User: What surface of the target does the binder cover?

Model: A mostly helical face, with adjoining loops and the C-terminal tail, on an ArsR/SmtB family transcription factor from Eubacteriales. It mixes hydrophobic side chains with charged ones. Every structure and binding effect discussed here is computed, not measured.

User: These are the sequences, and the binder is a nanobody.

Target: MRLEPCGFIICKKERKGAGHYFGRALSINHQMNHQKEHHCPCDPKFVPAMADFFRVLGDPTRIRLIAILHEQETCVTELAERLRMTQSAVSHQLNILKAHKIVAQRRVGRQIFYSLPEQNIWPIIETGLSHLAEK

Starting binder: QVQLQESGGGLVQAGGSLRLSCAASGRTLSRFLNGWFRQAPGKEREFVAAIGVSSGSTNYADSVKGRFTISRDNAKNTVYLQMNSLKPEDTAVYYCAALALDDDGDFAYYWGQGTQVTVSS

A model of the two together, with the target as the first chain:
């Protein structure tokens, strides 16, 4: 419990299911009576997760949003004006970014502001810009 | 709007050194990329060096690696290009550049006026 004993974990699937995850560790582990050795079956698969992360970044509108938010915290209305998009379309893109924890949201009364978190993915974008700027 | 002013150009003998400066006025230097380009007579403008504002990572054209160093002083809103072991083929007008967002949320280069560097044999 204090450490992460793999043979005893209930993995969450980011849903409201009661402890449902790839729960093979839950049901298989009753046969192993000594130390479970090394890893949790619930650990994420990083290559697919990285591919999904880059797929989210591989969109011109989302890159523009990230760049604007890197300059300053900005509300949906202003983002929509600057990108010449509807507020609905901008909100949809921001929800995608928020779901991947790329942007942060802050409510002020009726307005919703977006920003990049303190630790954010901007260095990845900057590396891409640097590579392209060499040409 | 970013406005950029280069200084430090001039005439120098081969093997010599110069330090170029690029000062931003009005607005601060970009939070994206700062860099140097150069253009020799009759040639296209070419990349020389860039520095990432967030990472501090530097990048150089192959022709200047090991001889030129880009650096940035955030407090002074100034980017520098230290040019050592200069060669006649380094003769060009050197332009400071800042990569910044335009009104459409795209990246665009903003350019200084340029400073002449002439390297004599």
């Amino acid at each position: 419990m204090r450490l992460e004993p793999c043979g005893f974990i209930i993995c969450k699937k980011e849903r409201k299911g009661a402890g449902h995850y790839f729960g093979r560790a839950l049901s298989i582990n009753h046969q192993m009576n000594h130390q479970k050795e090394h890893h949790c079956p619930c650990d994420p698969k990083f290559v697919p997760a990285m591919a999904d992360f880059f797929r989210v970044l591989g969109d011109p509108t989302r890159i523009r949003l990230i760049a604007i938010l890197h300059e300053q915290e900005t509300c949906v209305t202003e983002l929509a004006e600057r990108l010449r998009m509807t507020q609905s379309a901008v909100s949809h893109q921001l929800n995608i970014l928020k779901a991947h924890k790329i942007v942060a949201q802050r409510r002020v009364g009726r307005q919703i502001f977006y920003s990049l978190p303190e630790q954010n993915i901007w260095p990845i974008i900057e590396t891409g810009l640097s590579h392209l700027a060499e040409k | 709007q970013v406005q950029l002013q280069e200084s430090g150009g001039g005439l120098v003998q081969a093997g010599g050194s110069l330090r170029l400066s690029c000062a931003a006025s009005g607005r601060t230097l970009s939070r994206f990329l700062n860099g140097w380009f150069r253009q020799a007579p009759g040639k296209e403008r070419e990349f020389v060096a860039a520095i990432g504002v967030s990472s501090g990572s530097t990048n150089y054209a192959d022709s200047v690696k090991g001889r030129f160093t880009i650096s940035r002083d955030n407090a002074k809103n100034t980017v520098y290009l230290q040019m050592n072991s200069l060669k006649p083929e380094d003769t060009a007008v050197y332009y400071c550049a800042a990569l910044a967002l335009d009104d459409d949320g795209d990246f665009a280069y903003y350019w200084g006026q340029g400073t002449q560097v002439t390297v004599s044999s």

How does it sit?

Model: Numbering runs sequentially along each chain, without an antibody scheme. The binder's CDR1 lies against target H70, E71, W122, L129 and S130, and CDR2 hydrogen-bonds to target E126 and E134. CDR3 brings hydrophobic residues to the target's A67 area and aspartates to its arginines. Each design is compared with the incumbent, the best so far, initially this one.

User: Take the replacement S54T in CDR2. Better, worse or a tie?

Model: A predicted tie, so the incumbent stays. Binder S54 hydrogen-bonds through its backbone to target E126. Threonine could in principle do likewise, but this design has no reliable placement, so its contacts are unknown.

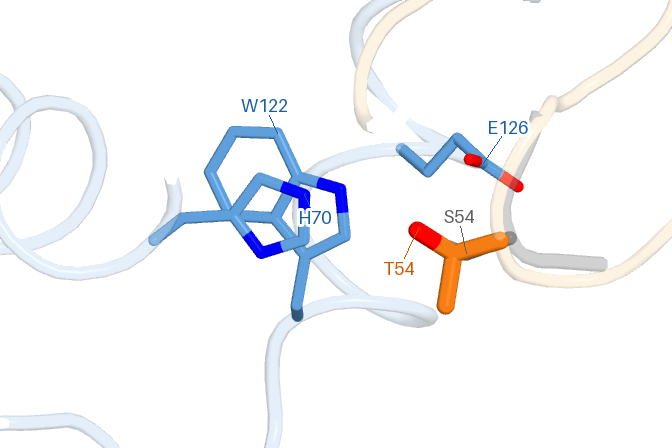
S54T near target H70, W122 and E126, with the old side chain gray, the new one orange and target residues blue. In every panel, a dashed line is a polar contact in that particular model; some don't hold up in repeat predictions, and the text doesn't count them.

User: Is F32E in CDR1 with F107Y in CDR3 a stronger binder than the incumbent?

Model: No, it is predicted to be weaker. Binder F32 rests against target H70, E71 and W122, and F107 against A67, W122 and L129. Both replacements add polarity to largely hydrophobic contacts, a plausible cost, but the design cannot be placed with confidence and neither can be blamed alone.

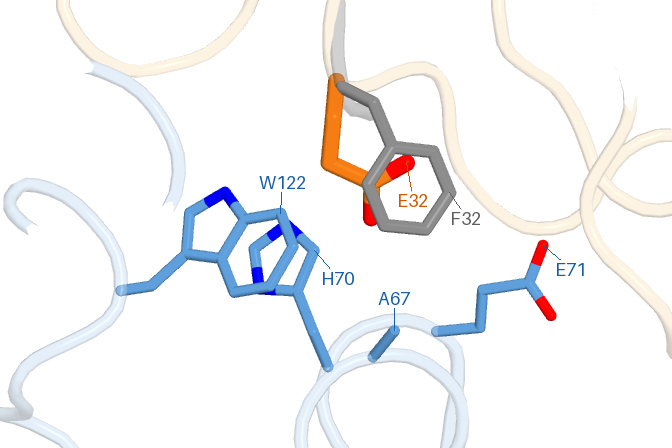
F32E, with the variant laid onto the earlier pose, near target A67, H70, E71 and W122.

User: Does L99I in CDR3 do anything to binding?

Model: Yes, it is predicted to strengthen it, and this becomes the incumbent. Binder L99 lies against target L129, whereas I99 only grazes A133. The binder resettles: its R27 forms a salt bridge with target E71, and its S30 meets W122 and hydrogen-bonds to the backbone of A67. Binder F32 leaves H70 and W122, and N59 loses its bond to E134. The gain probably comes from this rearrangement, since isoleucine itself touches so little.

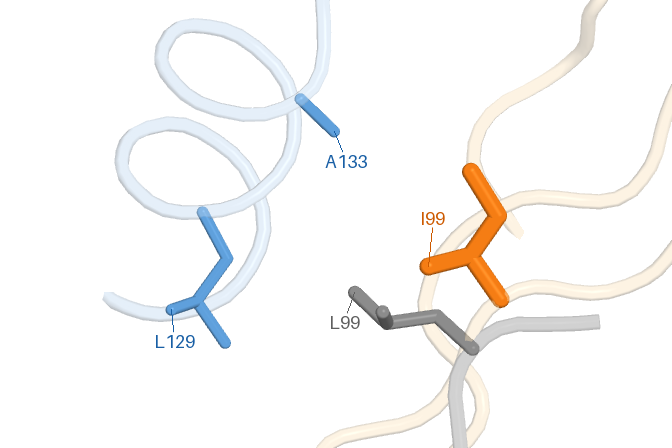
L99I beside target L129 and A133.

User: How would you tag T28K in CDR1?

Model: Worse, by prediction. Binder T28 brushes target E71, but the lysine finds no lasting partner despite that nearby acid. The binder moves, its R31 bonding to the backbone of target H70 and E71 while its S30 loses the A67 bond and W122 contact.

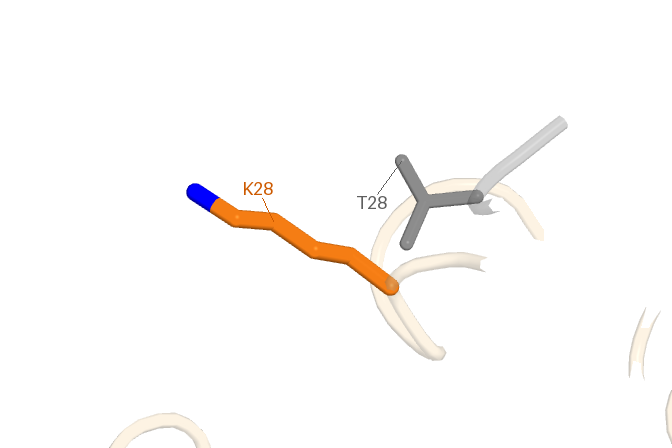
T28K, with the old binder laid onto the new pose and no target residue close enough to draw.

User: Does D103N in CDR3 bind more strongly than the incumbent?

Model: No, the prediction is weaker. Binder D103 forms a salt bridge with target R82, lies against I68 and bonds through its backbone to R64. Asparagine, similar in shape but neutral, just skims R82 as the binder shifts. The negative charge seems to help anchor the loop in this pose.

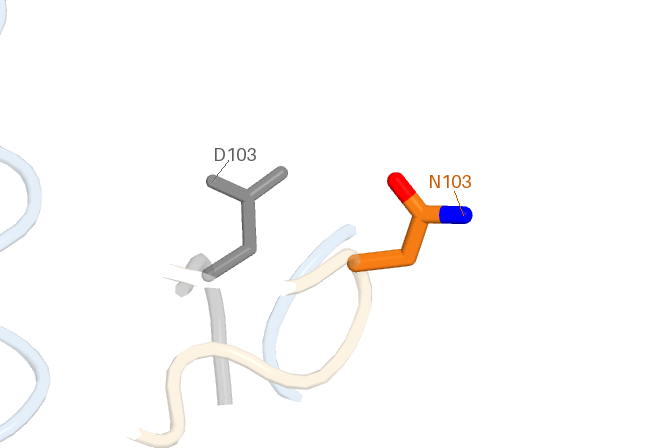
D103N, with the old binder laid onto the new pose and no target residue near enough to show.

User: Do S30K in CDR1 and S54R in CDR2 together affect binding?

Model: Yes, they weaken predicted binding. Binder K30 trades the serine's contacts with target A67 and W122 for H70 and E71. Binder R54 reaches W122 and keeps the backbone bond to E126, but the serine's side-chain bond is gone. Long side chains may fit poorly where small ones sat, though their effects cannot be separated.

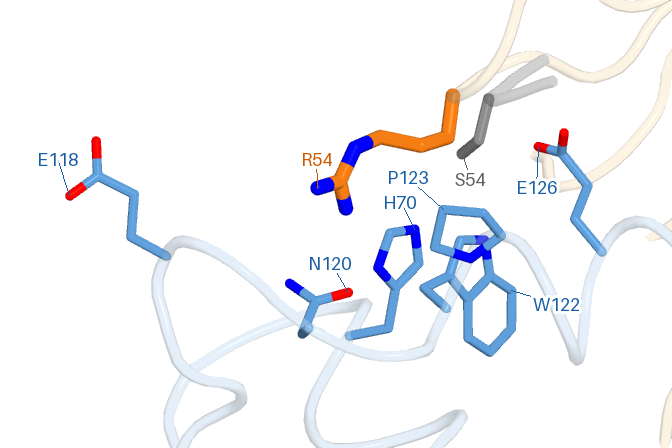
S54R among target H70, W122, P123 and E126.

User: Better, worse or a tie for L101F in CDR3?

Model: Worse, as modelled. Binder L101 touches target A67 and L129, while phenylalanine touches A67 and I68. The binder shifts, losing its R27 salt bridge and its S30 bond to A67. The rigid ring may be too bulky to sit where leucine does.

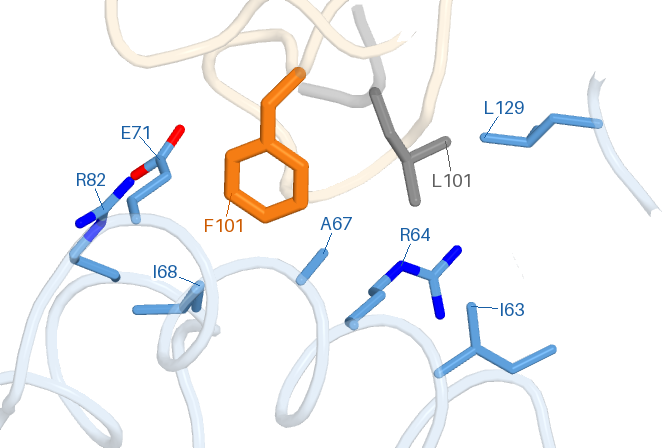
L101F with target residues including A67, I68 and L129.

User: Is S54R in CDR2 with D103Y in CDR3 stronger than the incumbent?

Model: No, it is expected to be weaker. Binder R54 leans on target H70 and holds E126 by its backbone alone. Y103 lies along target R82 and bonds to it through the backbone, but cannot form a salt bridge. That fits the D103N result, although the arginine could contribute too.

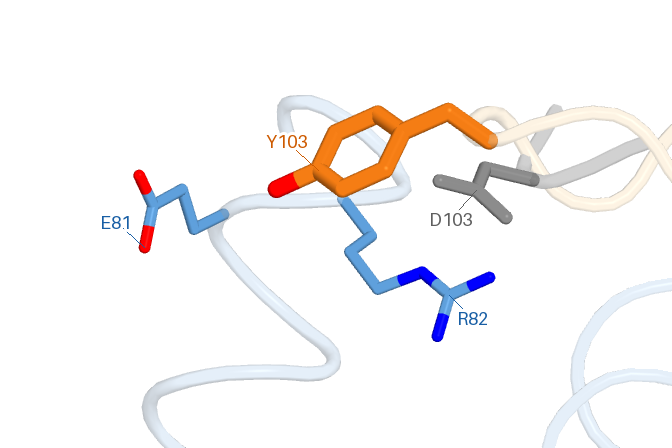
D103Y, with the old binder laid onto the new pose, near target E81 and R82.

User: Does F32E by itself change binding?

Model: Yes, it is predicted to weaken it. In the incumbent, this CDR1 ring covers target E126, L129, S130 and A133. Glutamate holds none of them, and as the binder moves, its S54 loses a bond to E126. An acid probably suits neither the hydrophobic surface nor the neighboring negative charge.

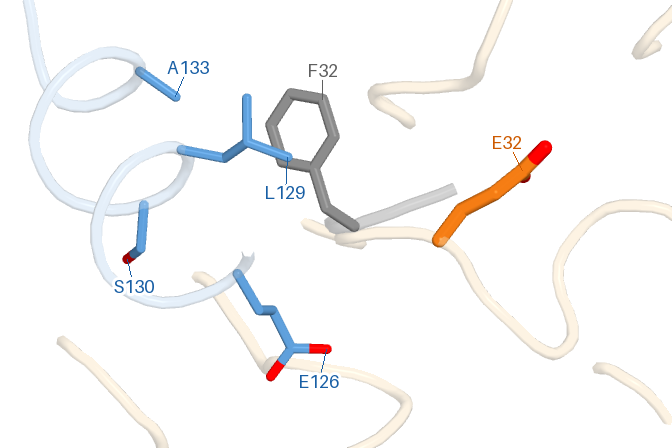
F32E near target E126, L129, S130 and A133.

User: Which tag does S55A in CDR2 get?

Model: A computed tie, and the incumbent stays. Binder S55 bonds to target E126 through both backbone and hydroxyl. Alanine keeps the backbone bond and adds contact with P123, while CDR1 rearranges. The hydroxyl appears dispensable, perhaps because the new contacts compensate.

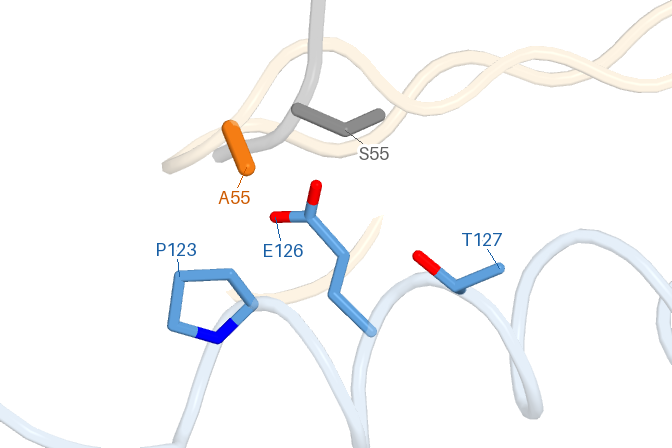
S55A beside target P123, E126 and T127.

User: Is S55T in CDR2 with D106N in CDR3 a stronger binder?

Model: Yes, it is predicted to be stronger, and both replacements enter the incumbent. Binder T55 retains the serine's bonds to target E126 and also nestles against P123 and E126, as its extra methyl group would allow. Position 106 has no persistent contact before or after. Threonine offers the visible explanation, but removing a charge could also matter.

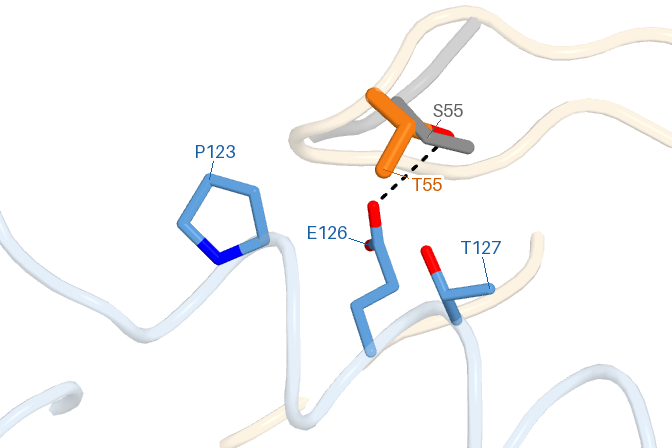
S55T beside target P123, E126 and T127.

User: Do R31F and L33I, both in CDR1, do anything to binding?

Model: Yes, together they are modelled as weakening it. Binder R31 grazes target E126, while F31 has no steady partner. Position 33 touches target S130 either way. Binder S30 loses its hold on A67 and W122, suggesting a disturbed loop, though either replacement could be responsible.

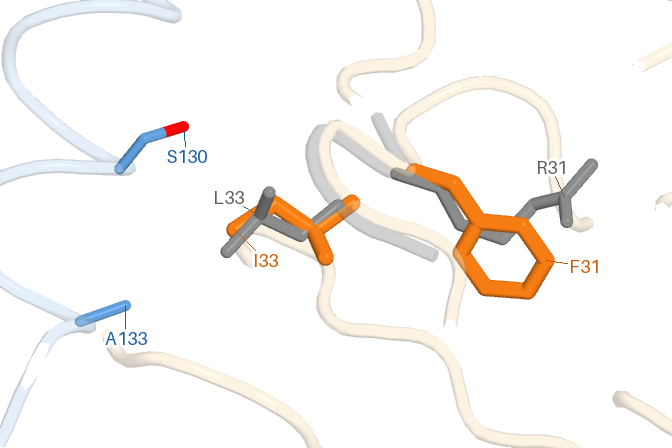
L33I and R31F, with target S130 and A133.

User: And the tag for L33M in that loop?

Model: Worse, in the prediction. Methionine meets target S130 just as leucine does, and binder S30 loses contact with W122. Leucine's shape may support the loop better, but the contacts explain little here.

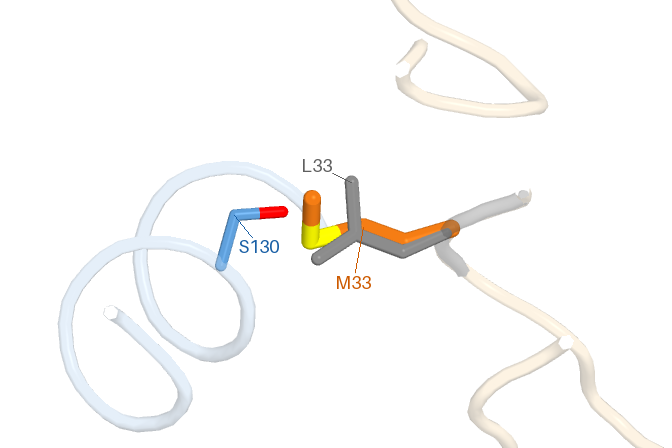
L33M, with the old binder laid onto the new pose, beside target S130.

User: Is F32Y in CDR1 stronger than the incumbent?

Model: No, predicted binding is weaker. The ring leaves target E126, L129, S130 and A133 for W122, and binder S30 loses A67 and W122. New contacts, including a salt bridge from binder D104 to target R64, do not make up for it. Together with F32E, this suggests the position prefers a wholly nonpolar side chain.

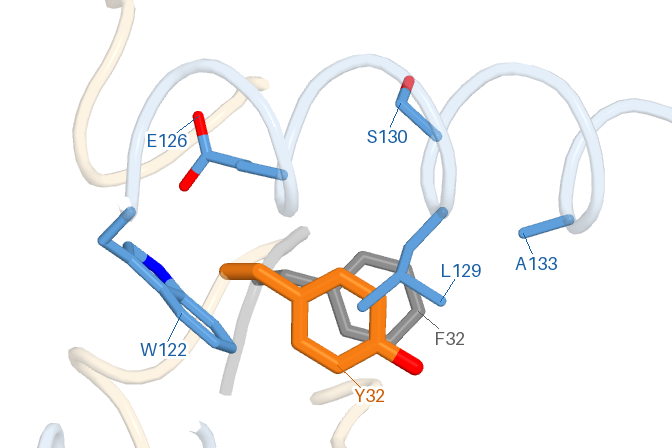
F32Y among target W122, E126, L129, S130 and A133.

User: Do L33Q in CDR1 and T55R in CDR2 alter binding?

Model: Yes, they are predicted to weaken it greatly. The pair removes binder L33 from target S130 and T55 from P123 and E126, and no trustworthy pose emerges. A polar residue at 33 or a bulky one at 55 could each be disruptive.

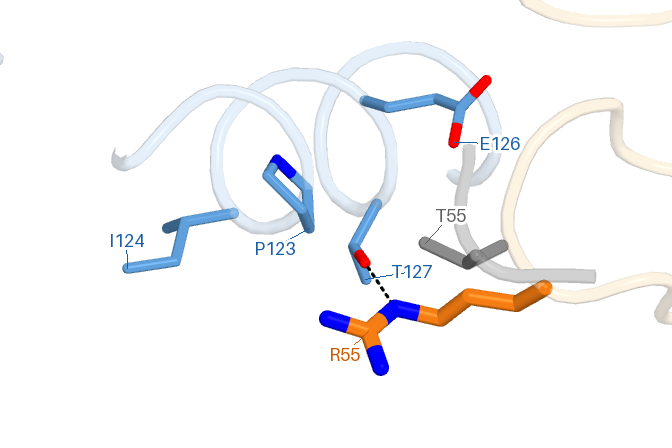
T55R near target P123, I124, E126 and T127.

User: Better, worse or a tie for A50Q in CDR2?

Model: Better, by prediction, and it becomes the incumbent. Binder A50 makes no lasting contact, whereas glutamine reaches target S130 and hydrogen-bonds to its side chain and backbone. A longer polar group seems to bridge a gap. The binder also shifts, with its F32 settling against target A67, H70 and W122 as its S30 lets go of A67 and W122.

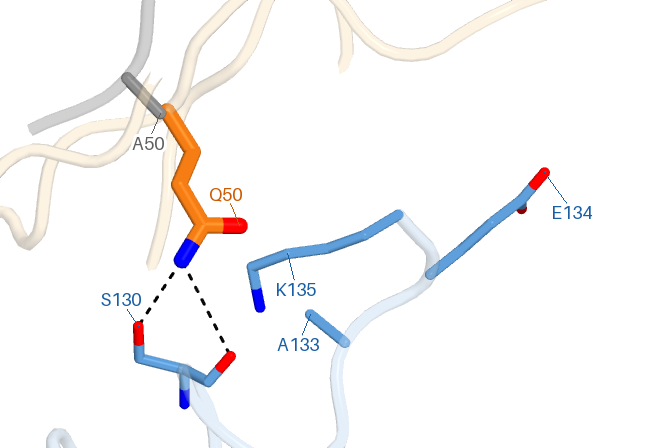
A50Q near target S130, A133, E134 and K135.

User: Is R27P in CDR1 a stronger binder than that?

Model: No, it is computed to be equivalent, so the incumbent stands. In this pose neither arginine nor proline engages the target steadily, which may explain the tolerance. Binder I99 loses the contact it now has with target L129, at no evident cost.

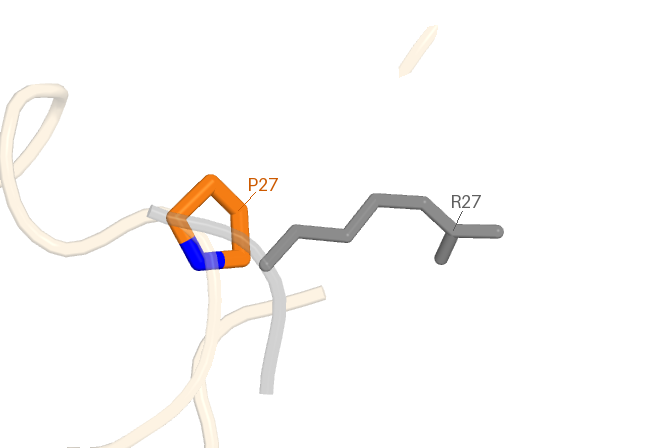
R27P, with no target residue close enough to draw.

User: Do G56D in CDR2 and I99W in CDR3 do anything to binding?

Model: Yes, they sharply weaken predicted binding. Binder G56 brushes target E126, while the aspartate holds nothing. W99 contacts target A133 in place of L129, and binder F32 loses A67, H70 and W122, despite gains in CDR3. Charge repulsion from E126 and crowding by tryptophan are both plausible, and the pair cannot distinguish them.

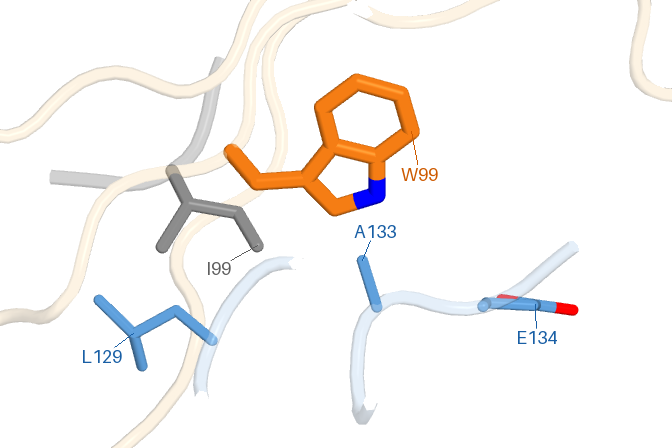
I99W near target L129, A133 and E134.

User: Which design is best overall?

Model: The one carrying A50Q, S55T, L99I and D106N. It is predicted to bind far better than the start, with a confidently modelled interface.

Final binder: QVQLQESGGGLVQAGGSLRLSCAASGRTLSRFLNGWFRQAPGKEREFVAQIGVSTGSTNYADSVKGRFTISRDNAKNTVYLQMNSLKPEDTAVYYCAAIALDDDGNFAYYWGQGTQVTVSS

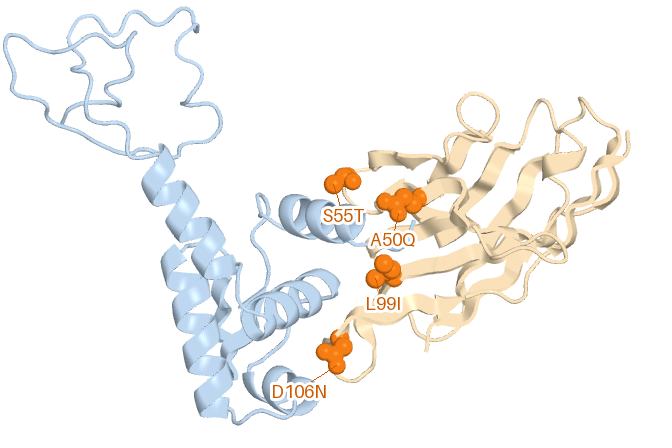
The final complex, with the target pale blue, the binder pale orange and side chains that differ from the start as orange spheres.

User: So what does this target want from a binder?

Model: The predictions favor hydrophobic cover over target A67, W122 and L129, supplied by binder F32 and F107, with L101 at A67 and I68 and medium-sized L33 and I99 at L129. Target E126 takes backbone bonds from binder residues 53 to 55, where small side chains suit 54 and 55 and threonine also reaches P123. Target S130 favors a polar partner with reach, Q50.

Target R64, R82 and R84 are met by binder residues 102 to 106 through hydrogen bonds and a D104 salt bridge. Aspartate is favored at 103, though its own salt bridge is absent from the final pose. At the target's tail, binder F37, R45 and Y109 meet E134, and F47 and N59 meet K135.

The predictions argue against polar groups at binder 32, a ring at 101, methionine at 33, lysine at 28 and neutralizing 103. Long or bulky side chains at 30, 54, 55 and 99 also look unfavorable, though that evidence comes only from paired replacements.